The binder, a nanobody, covered a patch of human SET domain-containing protein 9 (SETD9) where an arginine-bearing helix runs into a loop of arginine, leucine, glycine and proline. A methionine-containing helix and a loop tyrosine bordered the site. All structures and effects on binding described here were computed by a predictive model, and none was measured in a laboratory.

Target sequence: MPGRLLRGLWQRWRRYKYRFVPWIALNLSHNPRTLRYVPEESKDKVISDEDVLGTLLKVFQALFLNDFNKQSEILSMLPESVKSKYQDLLAVEHQGVKLLENRHQQQSTFKPEEILYKTLGFSVAQATSSLISAGKGVFVTKGLVPKGAVVSMYPGTVYQKYEPIFFQSIGNPFIFRCLDGVLIDGNDKGISKVVYRSCNGRDRLGPLKMSDSTWLTSEIHNPLAVGQYVNNCSNDRAANVCYQEFDVPAVFPIELKQYLPNIAYSYDKQSPLRCVVLVALRDINQGEELFSNYYTIVS

Starting nanobody: QVQLQESGGGLVQPGGSLRLSCAASGFTFSYYSMSWVRQAPEKGLEWVSAITGEGGDTYYKDSVKGRFTVSRDNAKNTLYLQMNSLKPEDAAQYYCARYTEGSDYFDYRGQGTQVTVSS

Structure prediction before any mutation:
């Protein structure tokens, strides 16, 4: 009887100590976006996890194959079960390397946004927002985004609900709070950037990266990894995307993990890696800016 | 400060064996994936093998698969490379390495240990 009561009080204290006090004291006075509000009428998921996974695998596979010469070197370090998926391409690549250097074909290496367009029928990019004083936004730069499509991913370091987020939470408007209390720190500057890079180096297996760090740079390799710059909707700008949480399954191909713009803060791998995607609520035309239905409660 | 100290190199004949060790200090060894890299004369650094922090998964360059075995003892903060069936092309300075932030290459490595395979 006393042990259950003490355990319950201890659990409450741990949540308060690590999440509530530093974030409440440091972030809420400066940016209303730091706390997520999910309206009562919101659905948890608009599309299935299978559809999210299928889209990510399709895009990541296309990105992987676009630069296959570099990837064939990485494949040589991986188990035969992984390499067997690419055996026909390895044979053709070995024979055809000289042919790809022929004058009539030099486009086996496309820019990431072109690969996105060829794969999904649309491309997105960050640019100056159409909202005055909003800074950056995210736009459909080419093609049409159909309703229900995955258009973007929210990048950053993933914290379990009991893990300490301290100095990186100070004045940080890019903290995404999942419904279950998991946090994603999507800030591409300062301490947040250093923490992400440290975790990426921690898990790196020689030349194989276990997450994408290029979203922190001016030349991103995963063109979906711009979701931290999607602005909130307003009366004048209705939402056209929503956020959807997705846990990366254990069977996720190791050679494609280099495109996941998320990495776990803790080395403890007992929880699956959380990702957040942005899903189109309607058809979105070329040139439109993305606006989310995500609201932050200012306390 | 991160410190890595390799040992166990030497002269062997083709087909021989060596076991390299790497003593690590200055960081929480068990949290980090570790690698072995090597450098032959007139060549750049070549990645050879990697192991996850828990030691559950190992990875090898194709040219050493089946001959080399990477392992670690997290209680002793030590990384190992068992090298069997050594070939003349395996002769190099061997380094144990840890990747860190801000680089596309290994940032921390020891002074290395020389492996020589005589003809």
């Amino acid at each position: 009887m006393p042990g259950r009561l003490l355990r319950g009080l201890w659990q409450r204290w741990r949540r308060y100590k690590y999440r509530f006090v530093p974030w409440i004291a440091l972030n809420l006075s400066h940016n209303p976006r730091t706390l997520r509000y999910v309206p009562e009428e919101s659905k948890d998921k608009v599309i299935s996890d299978e559809d999210v996974l299928g889209t990510l695998l399709k895009v990541f596979q296309a990105l992987f194959l676009n630069d296959f010469n570099k990837q064939s070197e990485i494949l040589s370090m991986l188990p035969e079960s992984v390499k067997s998926k690419y055996q026909d391409l390895l044979a053709v690549e070995h024979q055809g390397v000289k042919l790809l250097e022929n004058r009539h074909q030099q486009q086996s290496t496309f820019k990431p946004e072109e690969i996105l367009y060829k794969t999904l029928g649309f491309s997105v990019a960050q640019a100056t927002s159409s909202l005055i004083s909003a800074g950056k936004g995210v736009f459909v730069t080419k093609g049409l985004v159909p309703k229900g499509a995955v258009v973007s991913m929210y990048p950053g370091t993933v914290y379990q609900k009991y893990e300490p987020i301290f100095f990186q939470s100070i004045g940080n408007p890019f903290i995404f709070r999942c419904l279950d209390g998991v946090l994603i720190d999507g800030n591409d500057k300062g301490i947040s950037k250093v923490v992400y890079r440290s975790c990426n180096g921690r898990d790196r297996l020689g030349p194989l990266k276990m997450s994408d760090s290029t979203w922190l740079t001016s030349e991103i390799h995963n063109p979906l990894a711009v979701g931290q710059y999607v602005n909130n909707c307003s009366n004048d700008r209705a939402a056209n995307v929503c956020y959807q949480e997705f846990d990366v399954p254990a069977v996720f191909p190791i050679e494609l993990k280099q495109y996941l713009p998320n990495i776990a803060y803790s080395y403890d791998k007992q929880s699956p890696l959380r990702c957040v995607v942005l899903v189109a609520l309607r058809d979105i035309n070329q040139g439109e800016e993305l606006f989310s239905n995500y609201y932050t409660i200012v306390s | 400060q991160v410190q890595l100290q390799e040992s166990g190199g030497g002269l062997v004949q083709p087909g021989g064996s060596l076991r390299l060790s790497c003593a690590a200090s200055g960081f929480t060894f068990s949290y980090y994936s570790m690698s072995w890299v090597r450098q032959a004369p007139e060549k750049g650094l070549e990645w050879v093998s990697a192991i996850t922090g828990e030691g559950g998964d190992t990875y090898y360059k194709d040219s050493v698969k089946g001959r080399f075995t990477v392992s670690r003892d997290n209680a002793k903060n030590t990384l190992y490379l068992q090298m069997n069936s050594l070939k003349p092309e395996d002769a190099a300075q061997y380094y144990c390495a840890r990747y860190t932030e801000g680089s596309d290459y290994f940032d921390y490595r020891g002074q290395g240990t020389q492996v020589t395979v005589s003809s």

Residues are numbered sequentially along each chain, without an antibody scheme. Initially, binder Ser33 in CDR1 paired its backbone with that of target Arg202, while CDR2 and framework Trp47 covered target Met77 and Leu205 to Pro207. CDR3 reached target Arg197, Arg204 and Lys209. Each design was built from and compared with the reference, the best design up to that point.

## Design 1: S30D

Swapped into the reference, S30D did not appreciably alter predicted binding. Binder Ser30 in CDR1 had no stable contact, and the aspartate only grazed target Tyr267, so its charge apparently had no useful partner. The substitution was not kept.

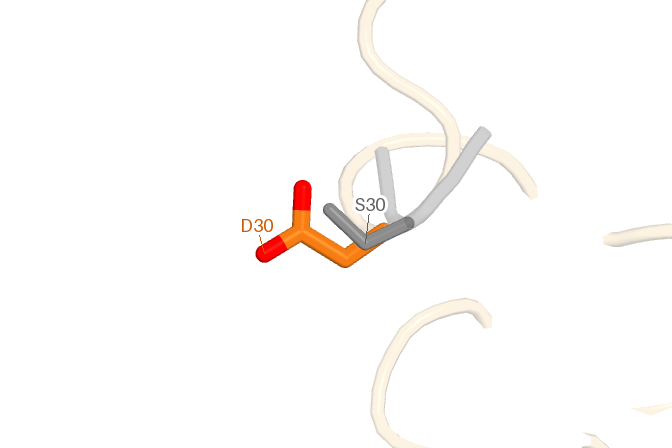
S30D, with the old side chain gray and the new one orange; target residues, blue in the close-ups, are too distant to appear here. These views use one predicted model apiece and draw its polar contacts as dashes; the text goes by what most predictions agree on, which may be fewer bonds.

## Design 2: Y31D+G53W+E54S

Compared with the reference, Y31D+G53W+E54S produced roughly equivalent predicted binding. Binder Tyr31 had brushed target Arg202 and Tyr267, whereas Asp31 rested against Tyr267. In CDR2, Trp53 lay against target Tyr267 and Lys269 where glycine had made no lasting contact, but Ser54 gave up the glutamate's packing against Tyr267. Binder Ser35 also gained a hydrogen bond to the target Gly206 backbone. Gains and losses may have cancelled, and the reference stayed.

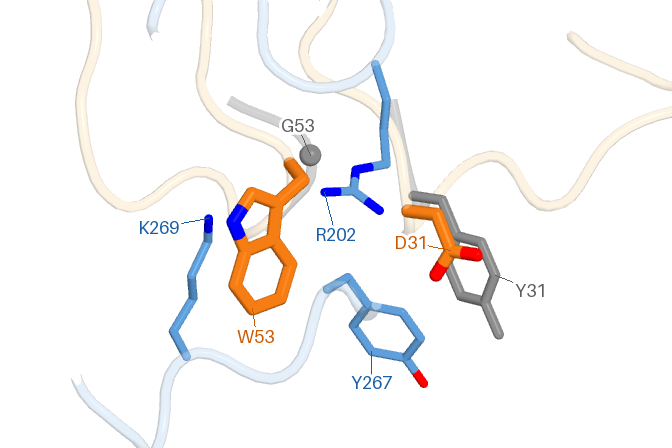
Y31D and G53W with target Arg202, Tyr267 and Lys269.

## Design 3: S30D+R98K

Introducing S30D+R98K slightly lowered predicted affinity. Binder Asp30 again skimmed target Tyr267, and neither arginine nor lysine at position 98, at the base of CDR3, engaged the target. The contacts did not explain the decline, and the pair was set aside.

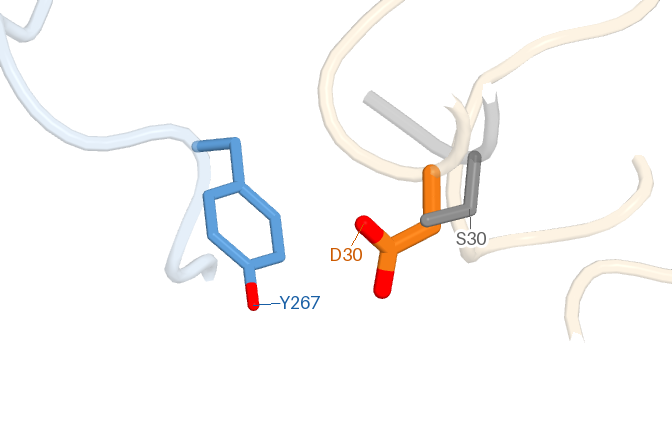
S30D with target Tyr267.

## Design 4: S30D+S35G+R98K

The modelled effect of S30D+S35G+R98K was strongly detrimental. Binder Ser35 in CDR1 had lightly touched target Gly206, but now the nanobody could not be placed reliably. Only S35G distinguished this design from design 3, implicating it in the further loss. Glycine may have left a cavity or loosened the strand supporting CDR1. Nothing was retained.

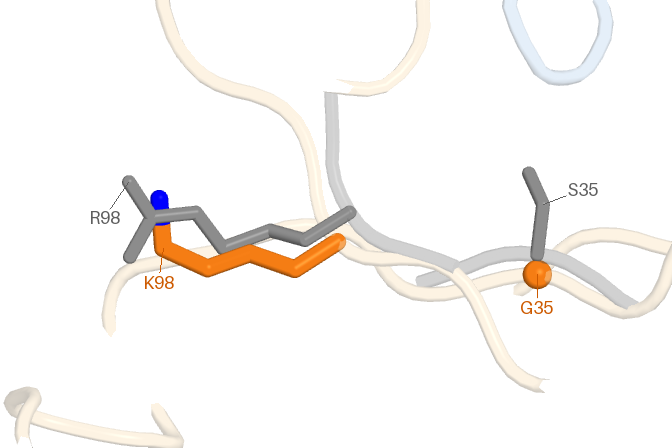
S35G and R98K, with the old binder laid onto the new pose and no target residue close enough to draw.

## Design 5: S33D+S35T+E101F+D104W

Placed in the reference, S33D+S35T+E101F+D104W severely impaired predicted binding. In CDR1, Ser33 had bonded to target Arg202 and Ser35 had grazed Gly206. In CDR3, Glu101 had leaned on target Arg197, while Asp104 had a backbone hydrogen bond to Arg204 and a salt bridge with Lys209. The new pose was too uncertain to assign contacts. Replacing acids with bulky aromatics may have suited this basic surface poorly, though no substitution could be blamed individually. The reference stood.

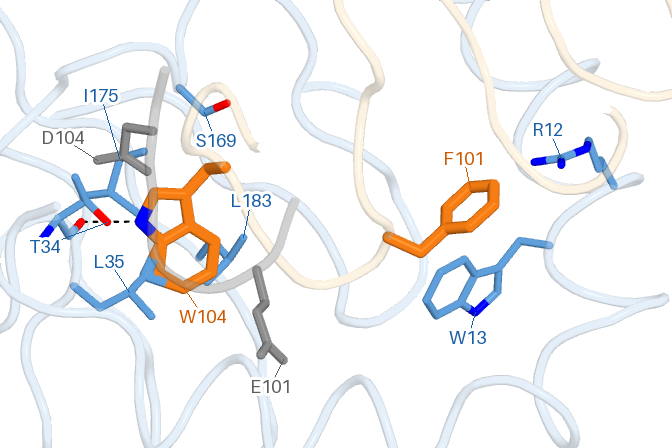
D104W and E101F, with the old binder laid onto the new pose, among target residues including Arg12, Trp13, Ile175 and Leu183.

## Design 6: S30D+S35N+R98K+S103E

Relative to the reference, S30D+S35N+R98K+S103E produced tighter predicted binding. Where the serines had made only glancing contact, binder Asn35 hydrogen-bonded to the target Gly206 backbone, and Glu103 in CDR3 bonded through its own backbone to target Arg204. Binder Asp30 remained marginal, Lys98 made no stable contact, and Tyr59 lost its packing against target Leu78.

Comparison with design 3 pointed to S35N, S103E or both. Asparagine's longer amide plausibly reached the target backbone more readily than serine's hydroxyl. With all four substitutions, this became the reference.

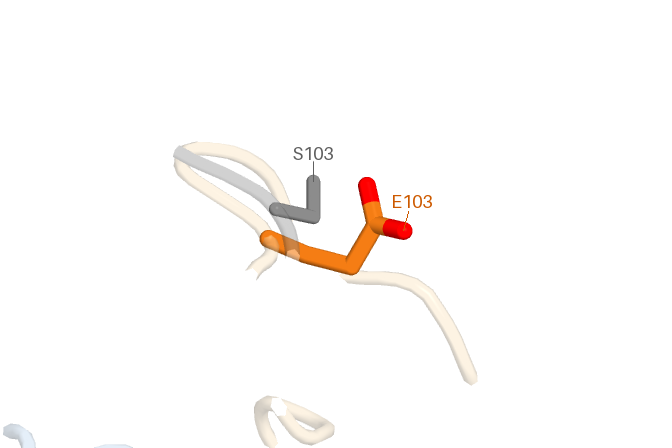
S103E, with no target residue near enough to show.

## Design 7: N35H+E103S

Introducing N35H+E103S sharply lowered predicted affinity. Binder His35 kept a hydrogen bond to the target Gly206 backbone, bonded to that of Arg204 and pressed against Leu205. Binder Ser103, however, only grazed target Arg204, and Ser33 lost its packing against target Asp203, although Glu54 gained a salt bridge with target Lys269. The ring may have crowded a tight site despite its added contacts, but this design alone could not separate the substitutions. Both were rejected.

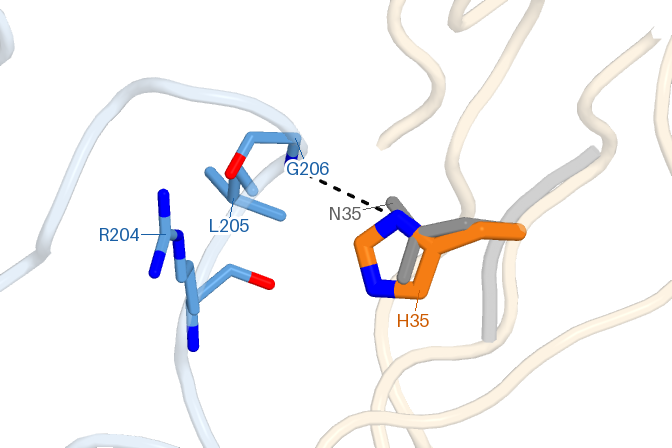
N35H with target Arg204, Leu205 and Gly206.

## Design 8: D57Y+E103S+Y108S

The computed effect of D57Y+E103S+Y108S on binding was detrimental. Binder positions 57 in CDR2 and 108 in CDR3 had no lasting target contact before or after, and Ser103 preserved the backbone hydrogen bond to target Arg204. The contacts offered no explanation, and the reference was unchanged.

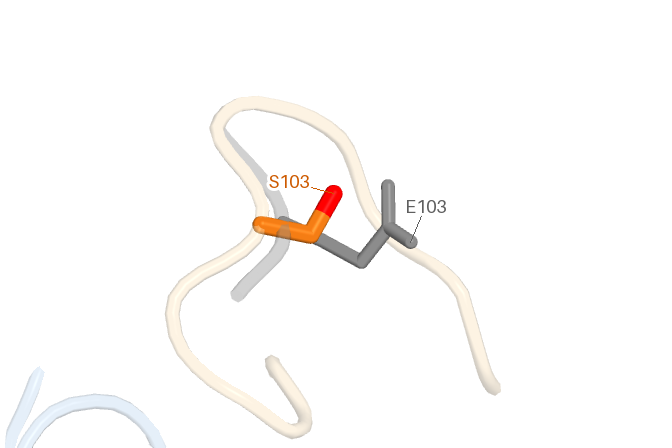
E103S, with no target residue within drawing distance.

## Design 9: G53S+E103S

Swapped into the reference, G53S+E103S left predicted binding about the same. Binder Ser53 gained a faint contact with target Tyr267, and Ser103 again held target Arg204 through its backbone, a bond that needs no particular side chain. This tolerance of E103S suggested that histidine had been the main problem in design 7. Neither substitution was kept.

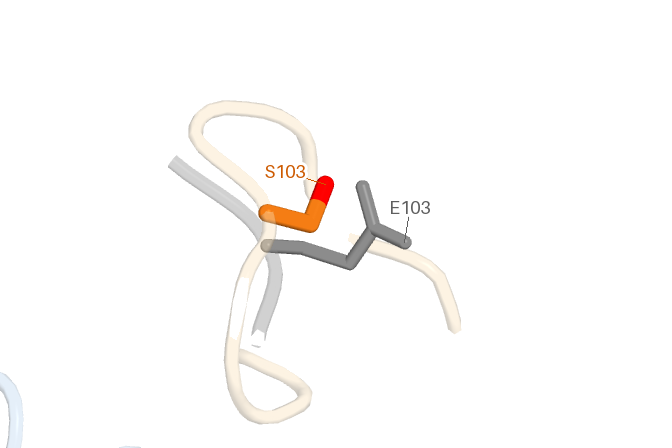
E103S, with no target residue close enough to appear.

## Design 10: Y31W+G53S+E103S

Against the reference, Y31W+G53S+E103S gave comparable modelled binding. Binder Trp31 lay against target Tyr267 as tyrosine had, while Glu54 lost its packing there. Binder Ser53 and Ser103 behaved as in design 9. The larger ring appeared to offer no advantage at this edge of the site, and the design was not adopted.

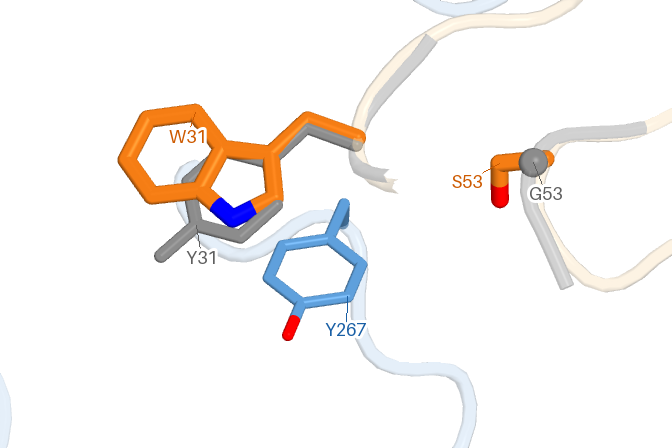
Y31W and G53S with target Tyr267.

## Design 11: G53S

Introducing G53S alone kept predicted affinity about level. Unlike glycine, binder Ser53 brushed target Tyr267 and Lys269. Elsewhere, binder Glu103 gained packing and a hydrogen bond with target Asn200. Binder Glu54 and Tyr59 lost their packing against target Tyr267 and Ile254, respectively, and Asp62 lost its salt bridge with target Lys83. The exchange brought no evident benefit, so the reference remained.

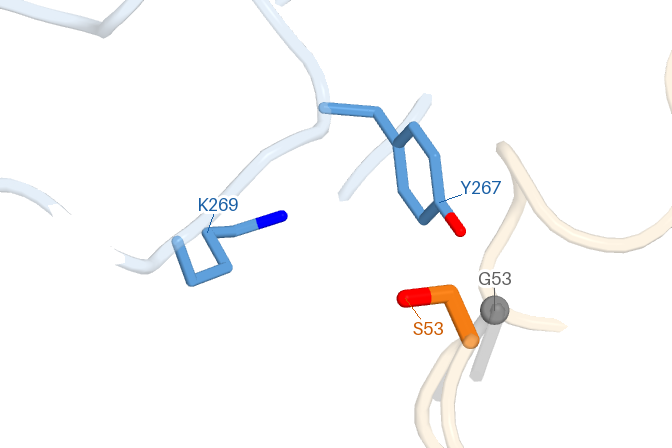
G53S with target Tyr267 and Lys269.

## Design 12: E101Y+D104E

The predicted effect of E101Y+D104E was slightly favorable. Binder Glu101 had rested on target Arg197, and Tyr101 extended that contact to Ser198. Binder Asp104 had formed a salt bridge with target Arg204 in the reference, whereas Glu104 only skimmed Arg197 and Arg204. Nearby, binder Gly102 gained a backbone hydrogen bond to target Arg204, and Glu103 settled against Arg197.

A broad ring lying along the helix, together with a better-seated CDR3, may have outweighed the lost salt bridge. Neither substitution was tested alone, and both went into the new reference.

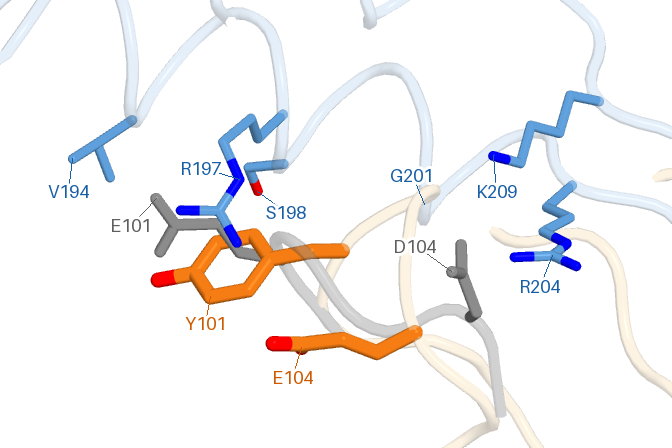
E101Y and D104E with target Val194, Arg197, Ser198, Gly201, Arg204 and Lys209.

## Design 13: Y99S

Made in the reference, Y99S greatly impaired predicted binding. Binder Tyr99 in CDR3 had covered target Gly201, Arg204 and Gly206 and hydrogen-bonded to the Gly206 backbone. Ser99 offered only a bond to the Arg204 backbone. Binder Ser33 also lost packing against target Asp203, and Glu103 lost its packing and salt bridge with target Arg197. New contacts from binder Glu54 to target Lys269 and from binder Tyr105 to target Glu73 did not compensate.

Glycines leave backbone exposed for a flat ring to cover, and serine was probably too small to do so. Tyr99 stayed.

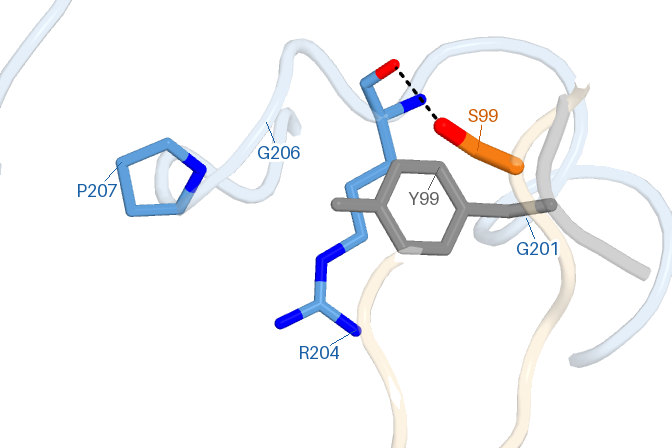
Y99S with target Gly201, Arg204, Gly206 and Pro207.

## Design 14: Y101P+E104D

Compared with the reference, Y101P+E104D produced looser predicted binding. Binder Pro101 still lay against target Arg197 and Ser198, while Asp104 grazed only Arg204. However, binder Gly102 lost its backbone bond to target Arg204, and Glu103 lost its packing and salt bridge with Arg197. Proline's restricted backbone may have reshaped CDR3, although its effect was not isolated from that of E104D. The pair was discarded.

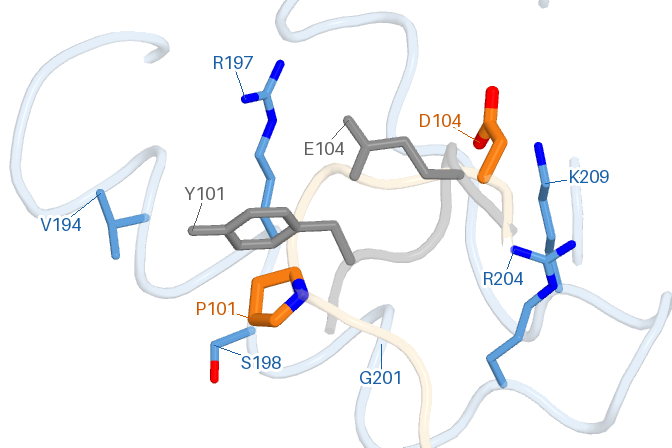
Y101P and E104D with target residues including Arg197, Ser198 and Arg204.

## Design 15: G53S+G102D

Introducing G53S+G102D slightly raised predicted affinity. Binder Asp102 kept glycine's backbone bond to target Arg204 and added a salt bridge with Arg197, hydrogen bonds to Asn200 and Ser213, and packing against Asn200. Binder Tyr101 also reached target Val194, while Ser53 lost glycine's faint contact with target Tyr267. Since G53S had been neutral in an earlier reference, the likelier contributor was the carboxylate, which suited these basic and polar neighbors. Both substitutions were carried forward.

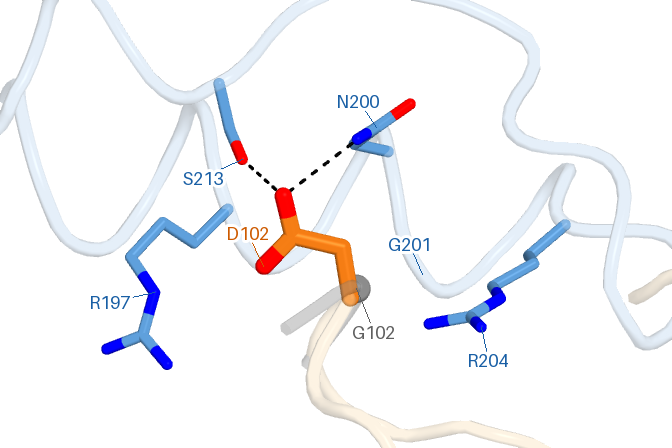
G102D, with the old binder laid onto the new pose, beside target Arg197, Asn200, Gly201, Arg204 and Ser213.

## What the predictions favor

Design 15 was the best overall. It carried S30D+S35N+G53S+R98K+E101Y+G102D+S103E+D104E, had a confidently modelled interface and was predicted to bind far better than the starting nanobody.

Final sequence: QVQLQESGGGLVQPGGSLRLSCAASGFTFDYYSMNWVRQAPEKGLEWVSAITSEGGDTYYKDSVKGRFTVSRDNAKNTLYLQMNSLKPEDAAQYYCAKYTYDEEYFDYRGQGTQVTVSS

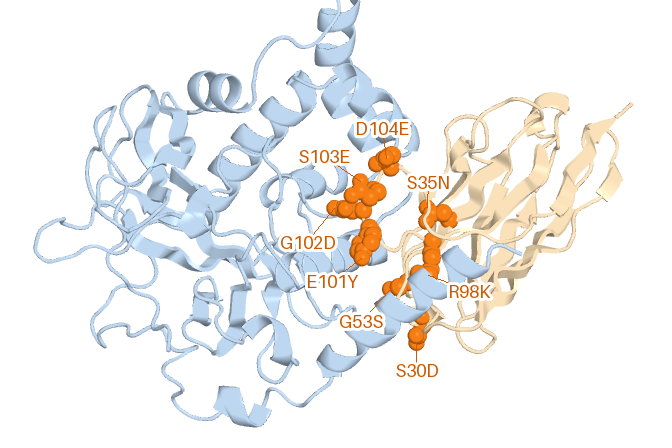
The final complex, with the target pale blue, the binder pale orange and side chains that differ from the start as orange spheres.

The predictions favored a close fit to the target backbone from Gly201 to Gly206. Binder Tyr99 had the clearest support, supplying both a ring and a hydrogen bond. Asparagine appeared to be the best fit tried at binder position 35, with Ser33 holding target Arg202 and Asp203 nearby. Binder Trp47, Ala50, Thr52 and Tyr59 covered the hydrophobic surface around target Met77 and Leu205, though they were never varied.

In CDR3, smaller predicted gains accompanied an aromatic at 101 along the target helix and a short acid at 102 facing target Arg197. Binder Glu103 also paired with that arginine, although serine had been tolerated earlier. Binder positions 30, 31 and 53, near target Tyr267, offered little leverage.

The predictions argued against shrinking binder Tyr99 and against glycine or, probably, histidine at 35. On the weaker evidence of combined substitutions, they also disfavored proline at 101 and replacing both starting acids at 101 and 104 with bulky aromatics while altering positions 33 and 35.